# A helical minibinder on the surface of cytidine deaminase

The surface of cytidine deaminase covered by this minibinder consisted of loops and adjoining helical segments, with aromatic side chains lying among small polar residues. The 93-residue binder faced it with its first and second helices.

Target sequence: MKDQLIQEAIEARKQAYVPYSGFQVGAAVLTGGKVYRGCNVENASYGLTNCAERTAIFKAVSEGEGGHKLEAIAIVADTEGPVSPCGACRQVIAEFSDRNTKIYLTNLHGNTEEWTIDRLLPGAFQADDMEKK

Starting binder sequence: SRRELQLLYTMAMRLRQVAARYYPHDLSDEFEAVQEELMDRFLAGELSAREVARELLRVSDEHAARGEATTEKPEEFRRVYDRVRAEFERAAQ

In silico complex, binder last:
Amino acid sequence: MKDQLIQEAIEARKQAYVPYSGFQVGAAVLTGGKVYRGCNVENASYGLTNCAERTAIFKAVSEGEGGHKLEAIAIVADTEGPVSPCGACRQVIAEFSDRNTKIYLTNLHGNTEEWTIDRLLPGAFQADDMEKK
Amino acid sequence: SRRELQLLYTMAMRLRQVAARYYPHDLSDEFEAVQEELMDRFLAGELSAREVARELLRVSDEHAARGEATTEKPEEFRRVYDRVRAEFERAAQ
């Protein structure tokens, strides 16, 4: 499952629309028992650029999976170490994640880290903290 | 021009990637918001490409000082930041 999801993200990366930076990112989400791919899509307006992980999540929601938490997400780029998502993407991932969601951050060379949402966005877990109290 | 947009876009992206890797996420988000504003002003014709490149480096240096003070890997960060910054110094002149 992990390796398959990472491979889906690698294939998704190939479709990236990056005429401005050339920096291709791919993502794949497993939710509702299905895999949805996403790639980054740049826009001349820098703030309108959409990241691969958001593209994958928004696709899954628009296909009817909005009521499900992500089981897993894989994100890949051609980086020296595992790719790091930006803050906006971390918030979108958090919206659809729980403590069981697996987050795979990887490069193209097998350097993969497995994260949880509380590691990805520590300030977003106040609800979990209150539940444990 | 398209060539100018590509240069500014690559510059902003490379600097943001360093921030995302080494800075606390609220500091990284703050930097990205400033980048978005500067890039929009370029598209609106309010600033030239050179003016945007200068301001991107200036703001980036301010955030880098704060990031270095808080990052878990300050020596690695400084080496990486200096390398990336040097690639874009000519654009800001």

All structures and binding effects described here were computed, and none was measured. Each mutant was made from the baseline, the best design up to that point, and compared with it. Every swap was in the binder.

## The target's tyrosines and their surroundings

The first mutant carried Y9L. Binder Y9, on helix 1, lay against target Y20, E42 and Y46 and hydrogen-bonded to T49 and the N43 backbone. When modeled, the swap appeared to impair binding severely. The mutant could not be placed reliably on the target, so any role for the missing ring was conjecture.

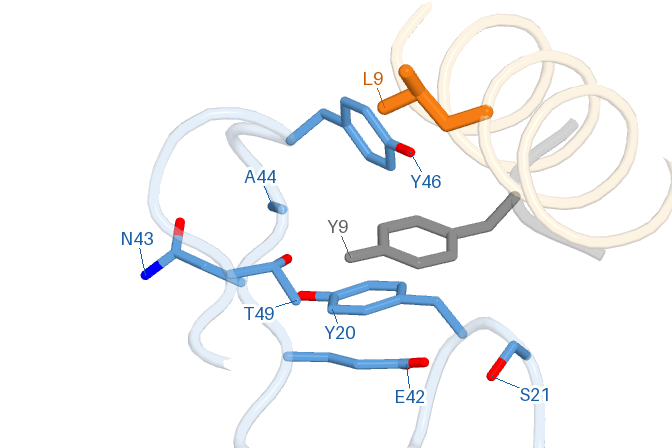
Y9L near target Y20, E42, N43, Y46 and T49, with the old side chain gray, the new one orange and target residues blue. Each close-up shows one of several predicted models, with close polar atoms joined by dashes; the discussion ignores those that don't recur across predictions.

D40T replaced a helix 2 aspartate that hydrogen-bonded to target S45. The resulting binder was predicted to be about as tight as the baseline, which was retained. Threonine made no lasting contact, suggesting that the bond had been worth little.

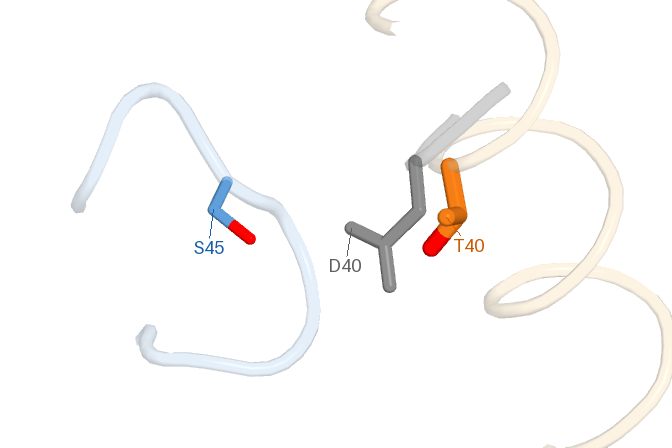
D40T beside target S45.

Q17H changed a helix 1 glutamine resting on target F23. This variant probably bound about equally, by prediction, and was set aside. Histidine met the same ring and apparently served as well.

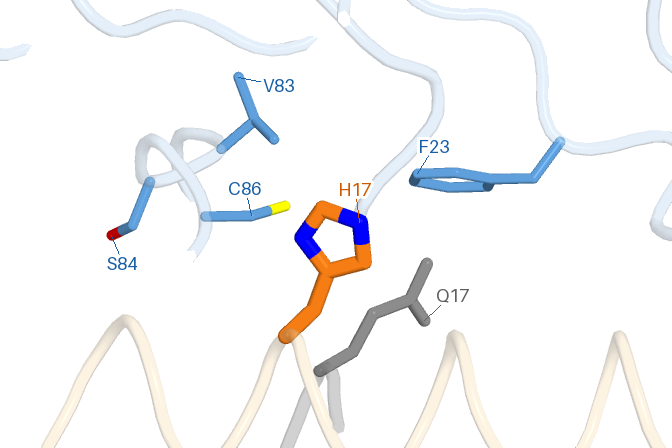
Q17H with target F23, S84 and C86.

R2V and E36L came together. Binder R2 on helix 1 grazed target P19, while E36 on helix 2 leaned on target Y46 and G47. Computed affinity stood level with the baseline, and neither swap was kept. Valine found no steady partner and leucine touched only Y46, so the added hydrophobicity seemed to bring no new contact.

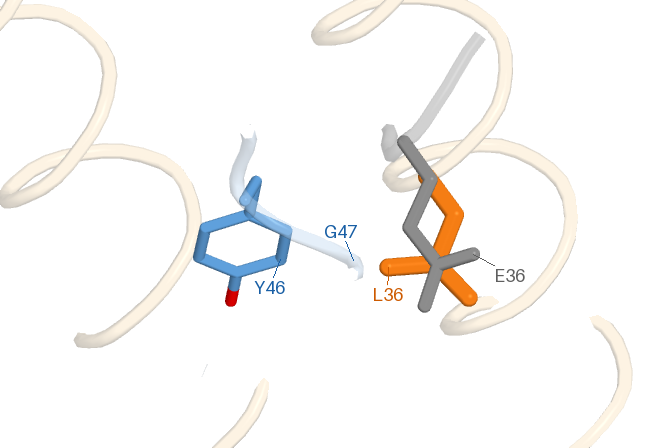
E36L beside target Y46 and G47.

## Helix 2 and the surface facing it

S28L replaced a helix 2 serine that had no consistent contact with the target. The swap boosted predicted binding and entered the baseline. Leucine reached target C86, G87 and R90; binder E32 also settled against C86, while binder D40 lost its bond to S45. The larger nonpolar side chain probably buried surface that serine could not reach.

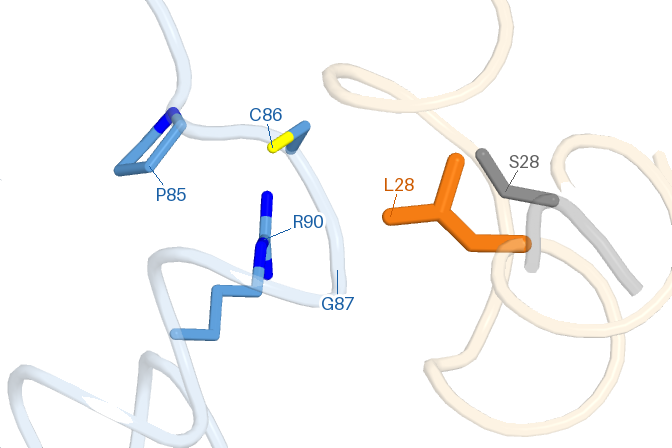
S28L with target P85, C86, G87 and R90.

D29L and E36P both altered helix 2, where D29 skimmed target G87 and A88 and E36 now rested on target G47. Modeled together, they appeared to enhance binding, and both were carried forward. Leucine covered G87, and proline met target Y46 and G47. Elsewhere, binder M13 reached target S21, and binder E32 and Q35 gained hydrogen bonds to the target's A88 backbone and Y46, respectively. Shedding charges or bending the helix with proline may have improved the fit, but neither swap could be credited alone.

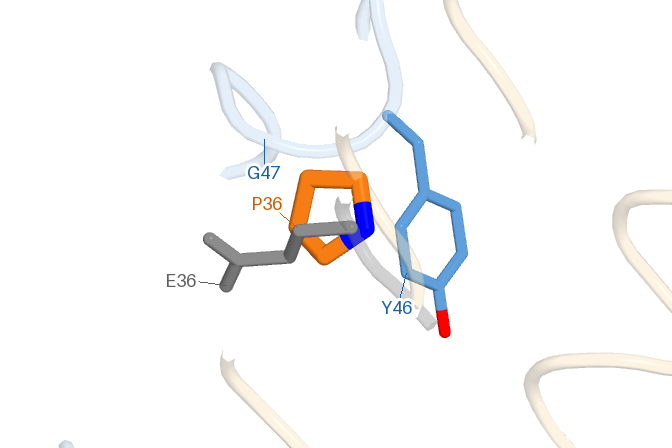
E36P beside target Y46 and G47.

## The target loop from P19 to F23

Y9L was tried on this new baseline, where the tyrosine still touched target Y20, E42 and Y46 and bonded to N43 and T49. The result was a far looser binder in the prediction, and it was dropped. Leucine held only Y20 and Y46, and the contacts just gained by binder M13, E32 and Q35 vanished. A branched aliphatic group probably could not fill the space of a flat ring.

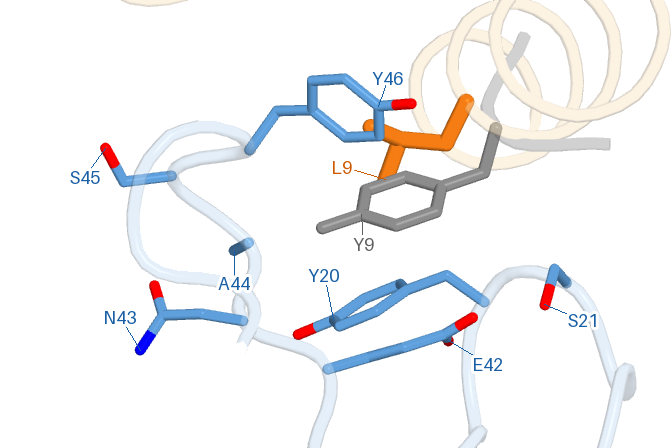
Y9L among target Y20, E42, N43 and Y46.

Q17K and D40E changed the binder residues that touched target F23 and hydrogen-bonded to target S45, a bond present again in this baseline. The variant was predicted to bind worse and was not kept. Both contacts survived, but binder M13 left target S21. Lysine may have disturbed that neighbor, although the two swaps were not separated.

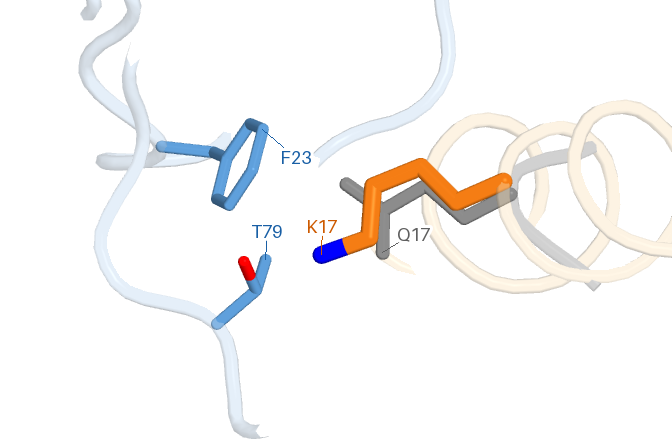
Q17K with target F23 and T79.

R2Y was paired with Q35I. Binder R2 brushed target P19 and Y20, and binder Q35 both touched and hydrogen-bonded to target Y46. Expected affinity stood about level with the baseline, which stayed. The new tyrosine bonded to the P19 backbone and lay against Y20. Isoleucine touched Y46 without a hydrogen bond, and binder E32 lost its bond to target A88. Gains and losses may have canceled.

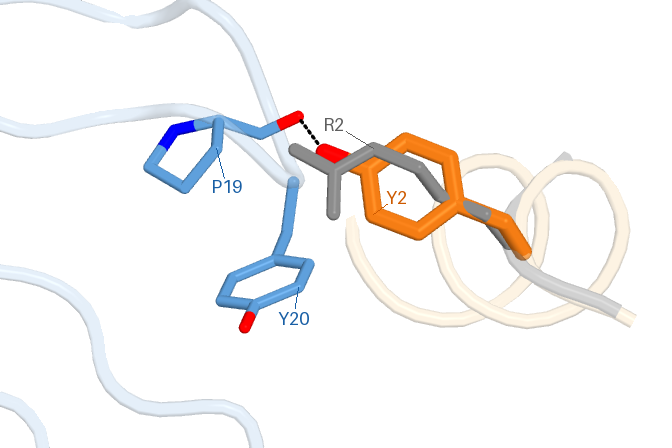
R2Y beside target P19 and Y20.

L5R and M13S replaced nonpolar residues on helix 1, where L5 contacted target Y20 and A44 and M13 contacted target S21 and F23. The pair reduced modeled binding and was discarded. Arginine kept only Y20, while serine scarcely reached target S21, F23 and Y46. Poorer hydrophobic packing at either position was a plausible cause.

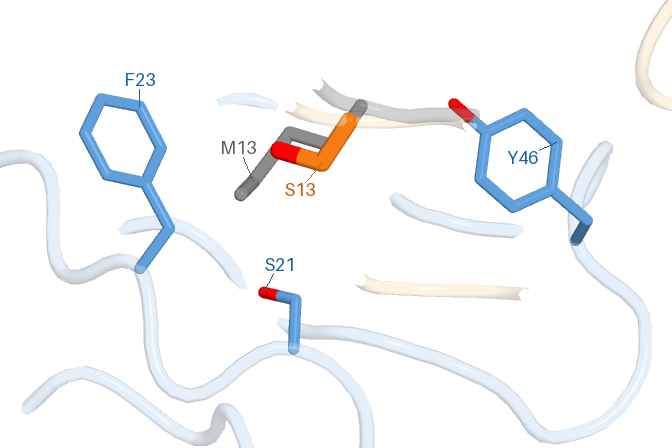
M13S with target S21, F23 and Y46.

## Binder rings facing target Q91 and T49

H25R replaced a helix 2 histidine that nestled among target G87, R90, Q91 and L121 and hydrogen-bonded to Q91. In the model, it appeared to impair binding, so histidine stayed. Arginine retained only L121, suggesting that a compact ring suited this site better than a long cation near target R90.

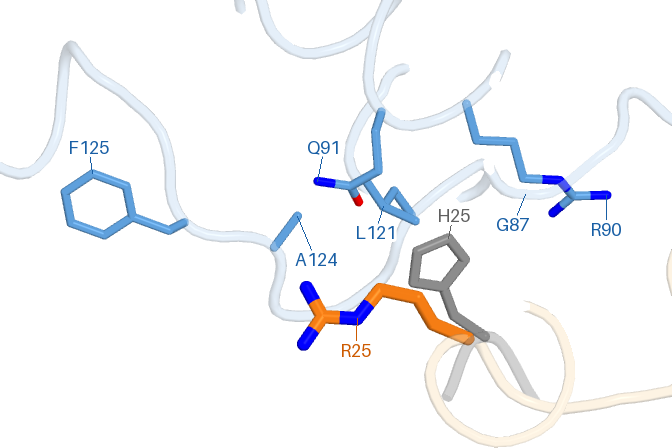
H25R among target G87, R90, Q91 and L121.

Y9F removed the hydroxyl from the binder tyrosine that bonded to target N43 and T49 and lay against Y20, E42 and Y46. The resulting binder was predicted to be tighter and became the baseline. Phenylalanine lost the hydrogen bonds but kept the ring contacts and pressed against target S21 and T49, while binder P36 parted from Y46. Taken with Y9L, this implied that the ring was what mattered. A buried hydroxyl can cost more in lost hydration than its bonds repay.

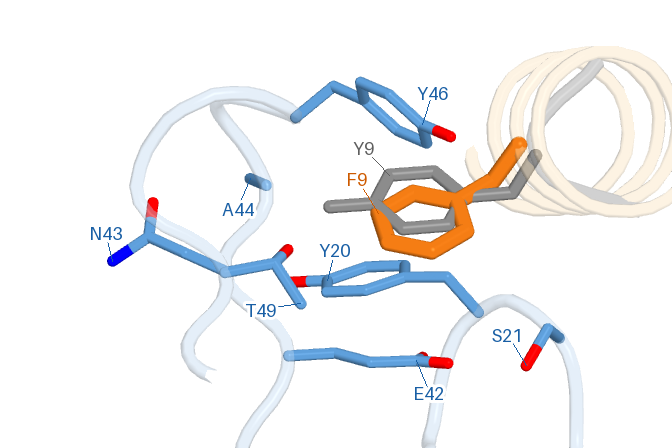
Y9F among target Y20, S21, E42, Y46 and T49.

## The target segment from S84 to A88

R21H changed a helix 1 arginine in only glancing contact with target S84. The variant probably bound much worse, as computed, and was rejected. Histidine gained a hydrogen bond to S84, but binder F9 lost target T49, binder H25 lost target G87, and binder M13 traded target F23 for Y46. The local contact did not explain the drop, though the distant changes hinted at a shift of the whole binder.

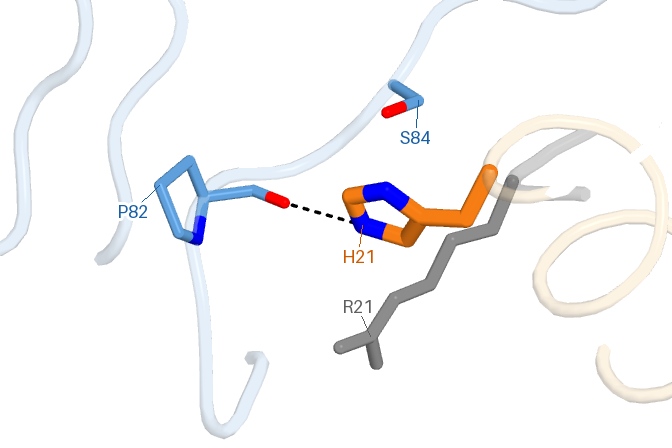
R21H with target P82 and S84.

E32M replaced the helix 2 glutamate that sat against target C86 and hydrogen-bonded to the backbone of G87 and A88. Predicted affinity fell far below that of the baseline, and glutamate stayed. Methionine touched C86 and G87 but made neither bond. Backbone amides at the start of a helix are good partners for a carboxylate, and nonpolar contact was apparently no substitute.

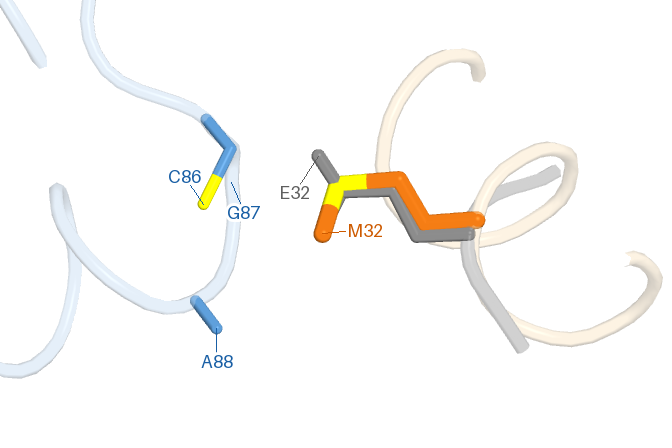
E32M beside target C86, G87 and A88.

R21Q and E32A together changed the arginine bordering target S84 and the glutamate bonded to target G87 and A88. They sharply reduced computed binding and were not adopted. Glutamine remained at the fringe of S84, and alanine had no stable contact. Loss of the carboxylate was a likely cause, given E32M, but position 21 had also been sensitive on its own.

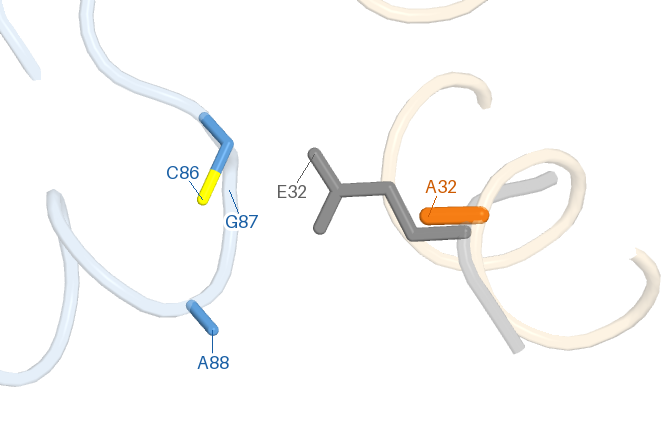
E32A beside target C86, G87 and A88.

## Nonpolar contacts near target Y46, G87 and A44

A12S and L29F altered a helix 1 alanine against target Y46 and a helix 2 leucine against target G87. The modeled pair appeared to impair binding and was left behind. Both contacts persisted and binder P36 regained Y46, but hydrogen bonds from binder E32 to target A88 and from binder Q35 to Y46 disappeared. Either added polarity at 12 or added bulk at 29 could have unsettled them.

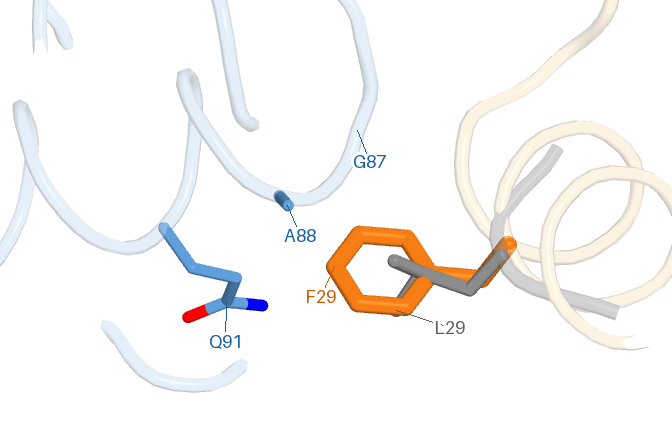
L29F with target G87, A88 and Q91.

L43Y enlarged a helix 2 leucine that lay on target S45. It gave a looser predicted binder than the baseline, so leucine remained. Tyrosine touched target A44 as well as S45, and binder P36 regained target Y46. These added contacts did not account for the decline.

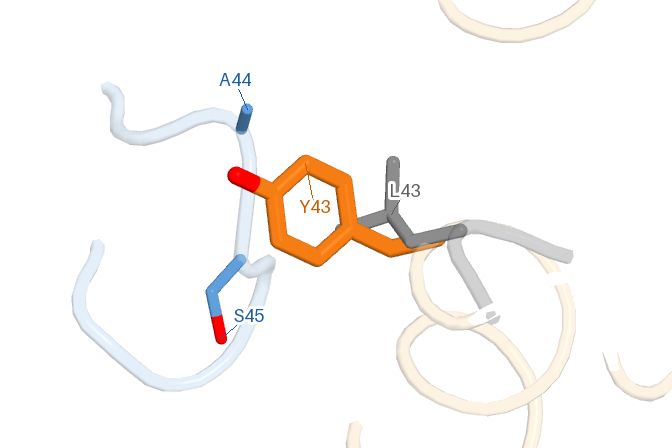
L43Y beside target A44 and S45.

L5F put a ring in place of the helix 1 leucine lodged against target Y20 and A44. This variant was expected to bind far worse and was not retained. No dependable arrangement of the complex emerged. Together with the earlier L5R pair, the result tentatively suggested a site suited to a medium-sized aliphatic group.

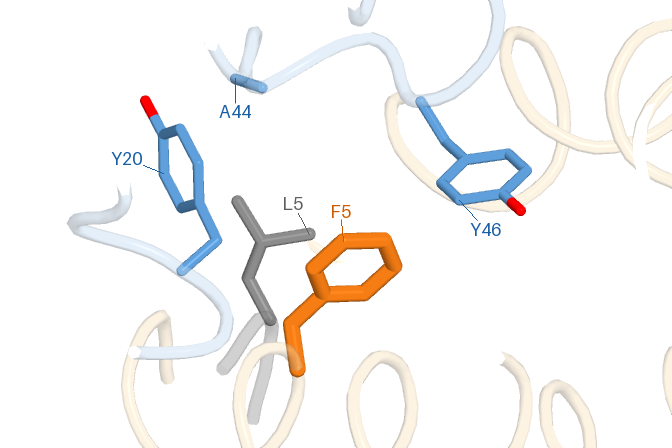
L5F with target Y20, A44 and Y46.

## The whole interface

The best design carried Y9F, S28L, D29L and E36P. Its predicted binding was far better than that of the start, and its interface was modeled with confidence.

Final binder sequence: SRRELQLLFTMAMRLRQVAARYYPHDLLLEFEAVQPELMDRFLAGELSAREVARELLRVSDEHAARGEATTEKPEEFRRVYDRVRAEFERAAQ

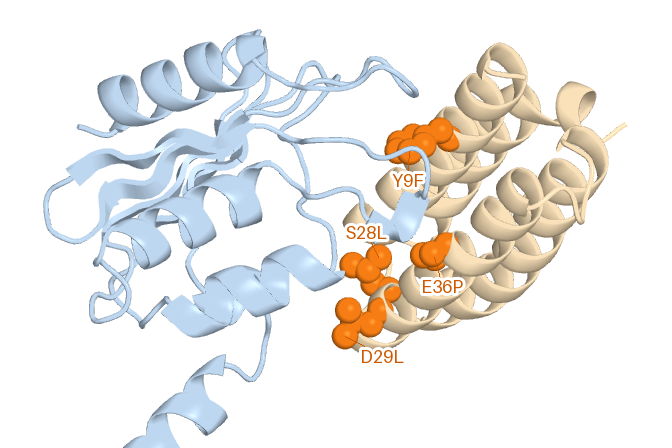
The final complex, with the target pale blue, the binder pale orange and side chains that differ from the start as orange spheres.

The predictions favored a binder that held two patches of this target. Around target Y20 and Y46, they favored an aromatic ring at binder position 9, preferably phenylalanine, with leucine at 5. Nonpolar residues at 12 and 13 and proline at 36 were supported only by paired swaps. Along target C86 to Q91, they favored glutamate at binder position 32 to bond with the backbone, histidine at 25 and leucine at 28, with leucine at 29 again resting on paired evidence. Arginine at 21 was best left in place despite its scant contact.

The predictions disfavored losing the ring at 9 or the carboxylate at 32, placing arginine at 25, and enlarging the leucines at 5 or 43 into aromatic residues. Binder positions 2, 17, 35 and 40 tolerated some swaps, though not Q17K with D40E. Overall, the models preferred well-fitted nonpolar side chains and selected hydrogen bonds over simply adding contacts.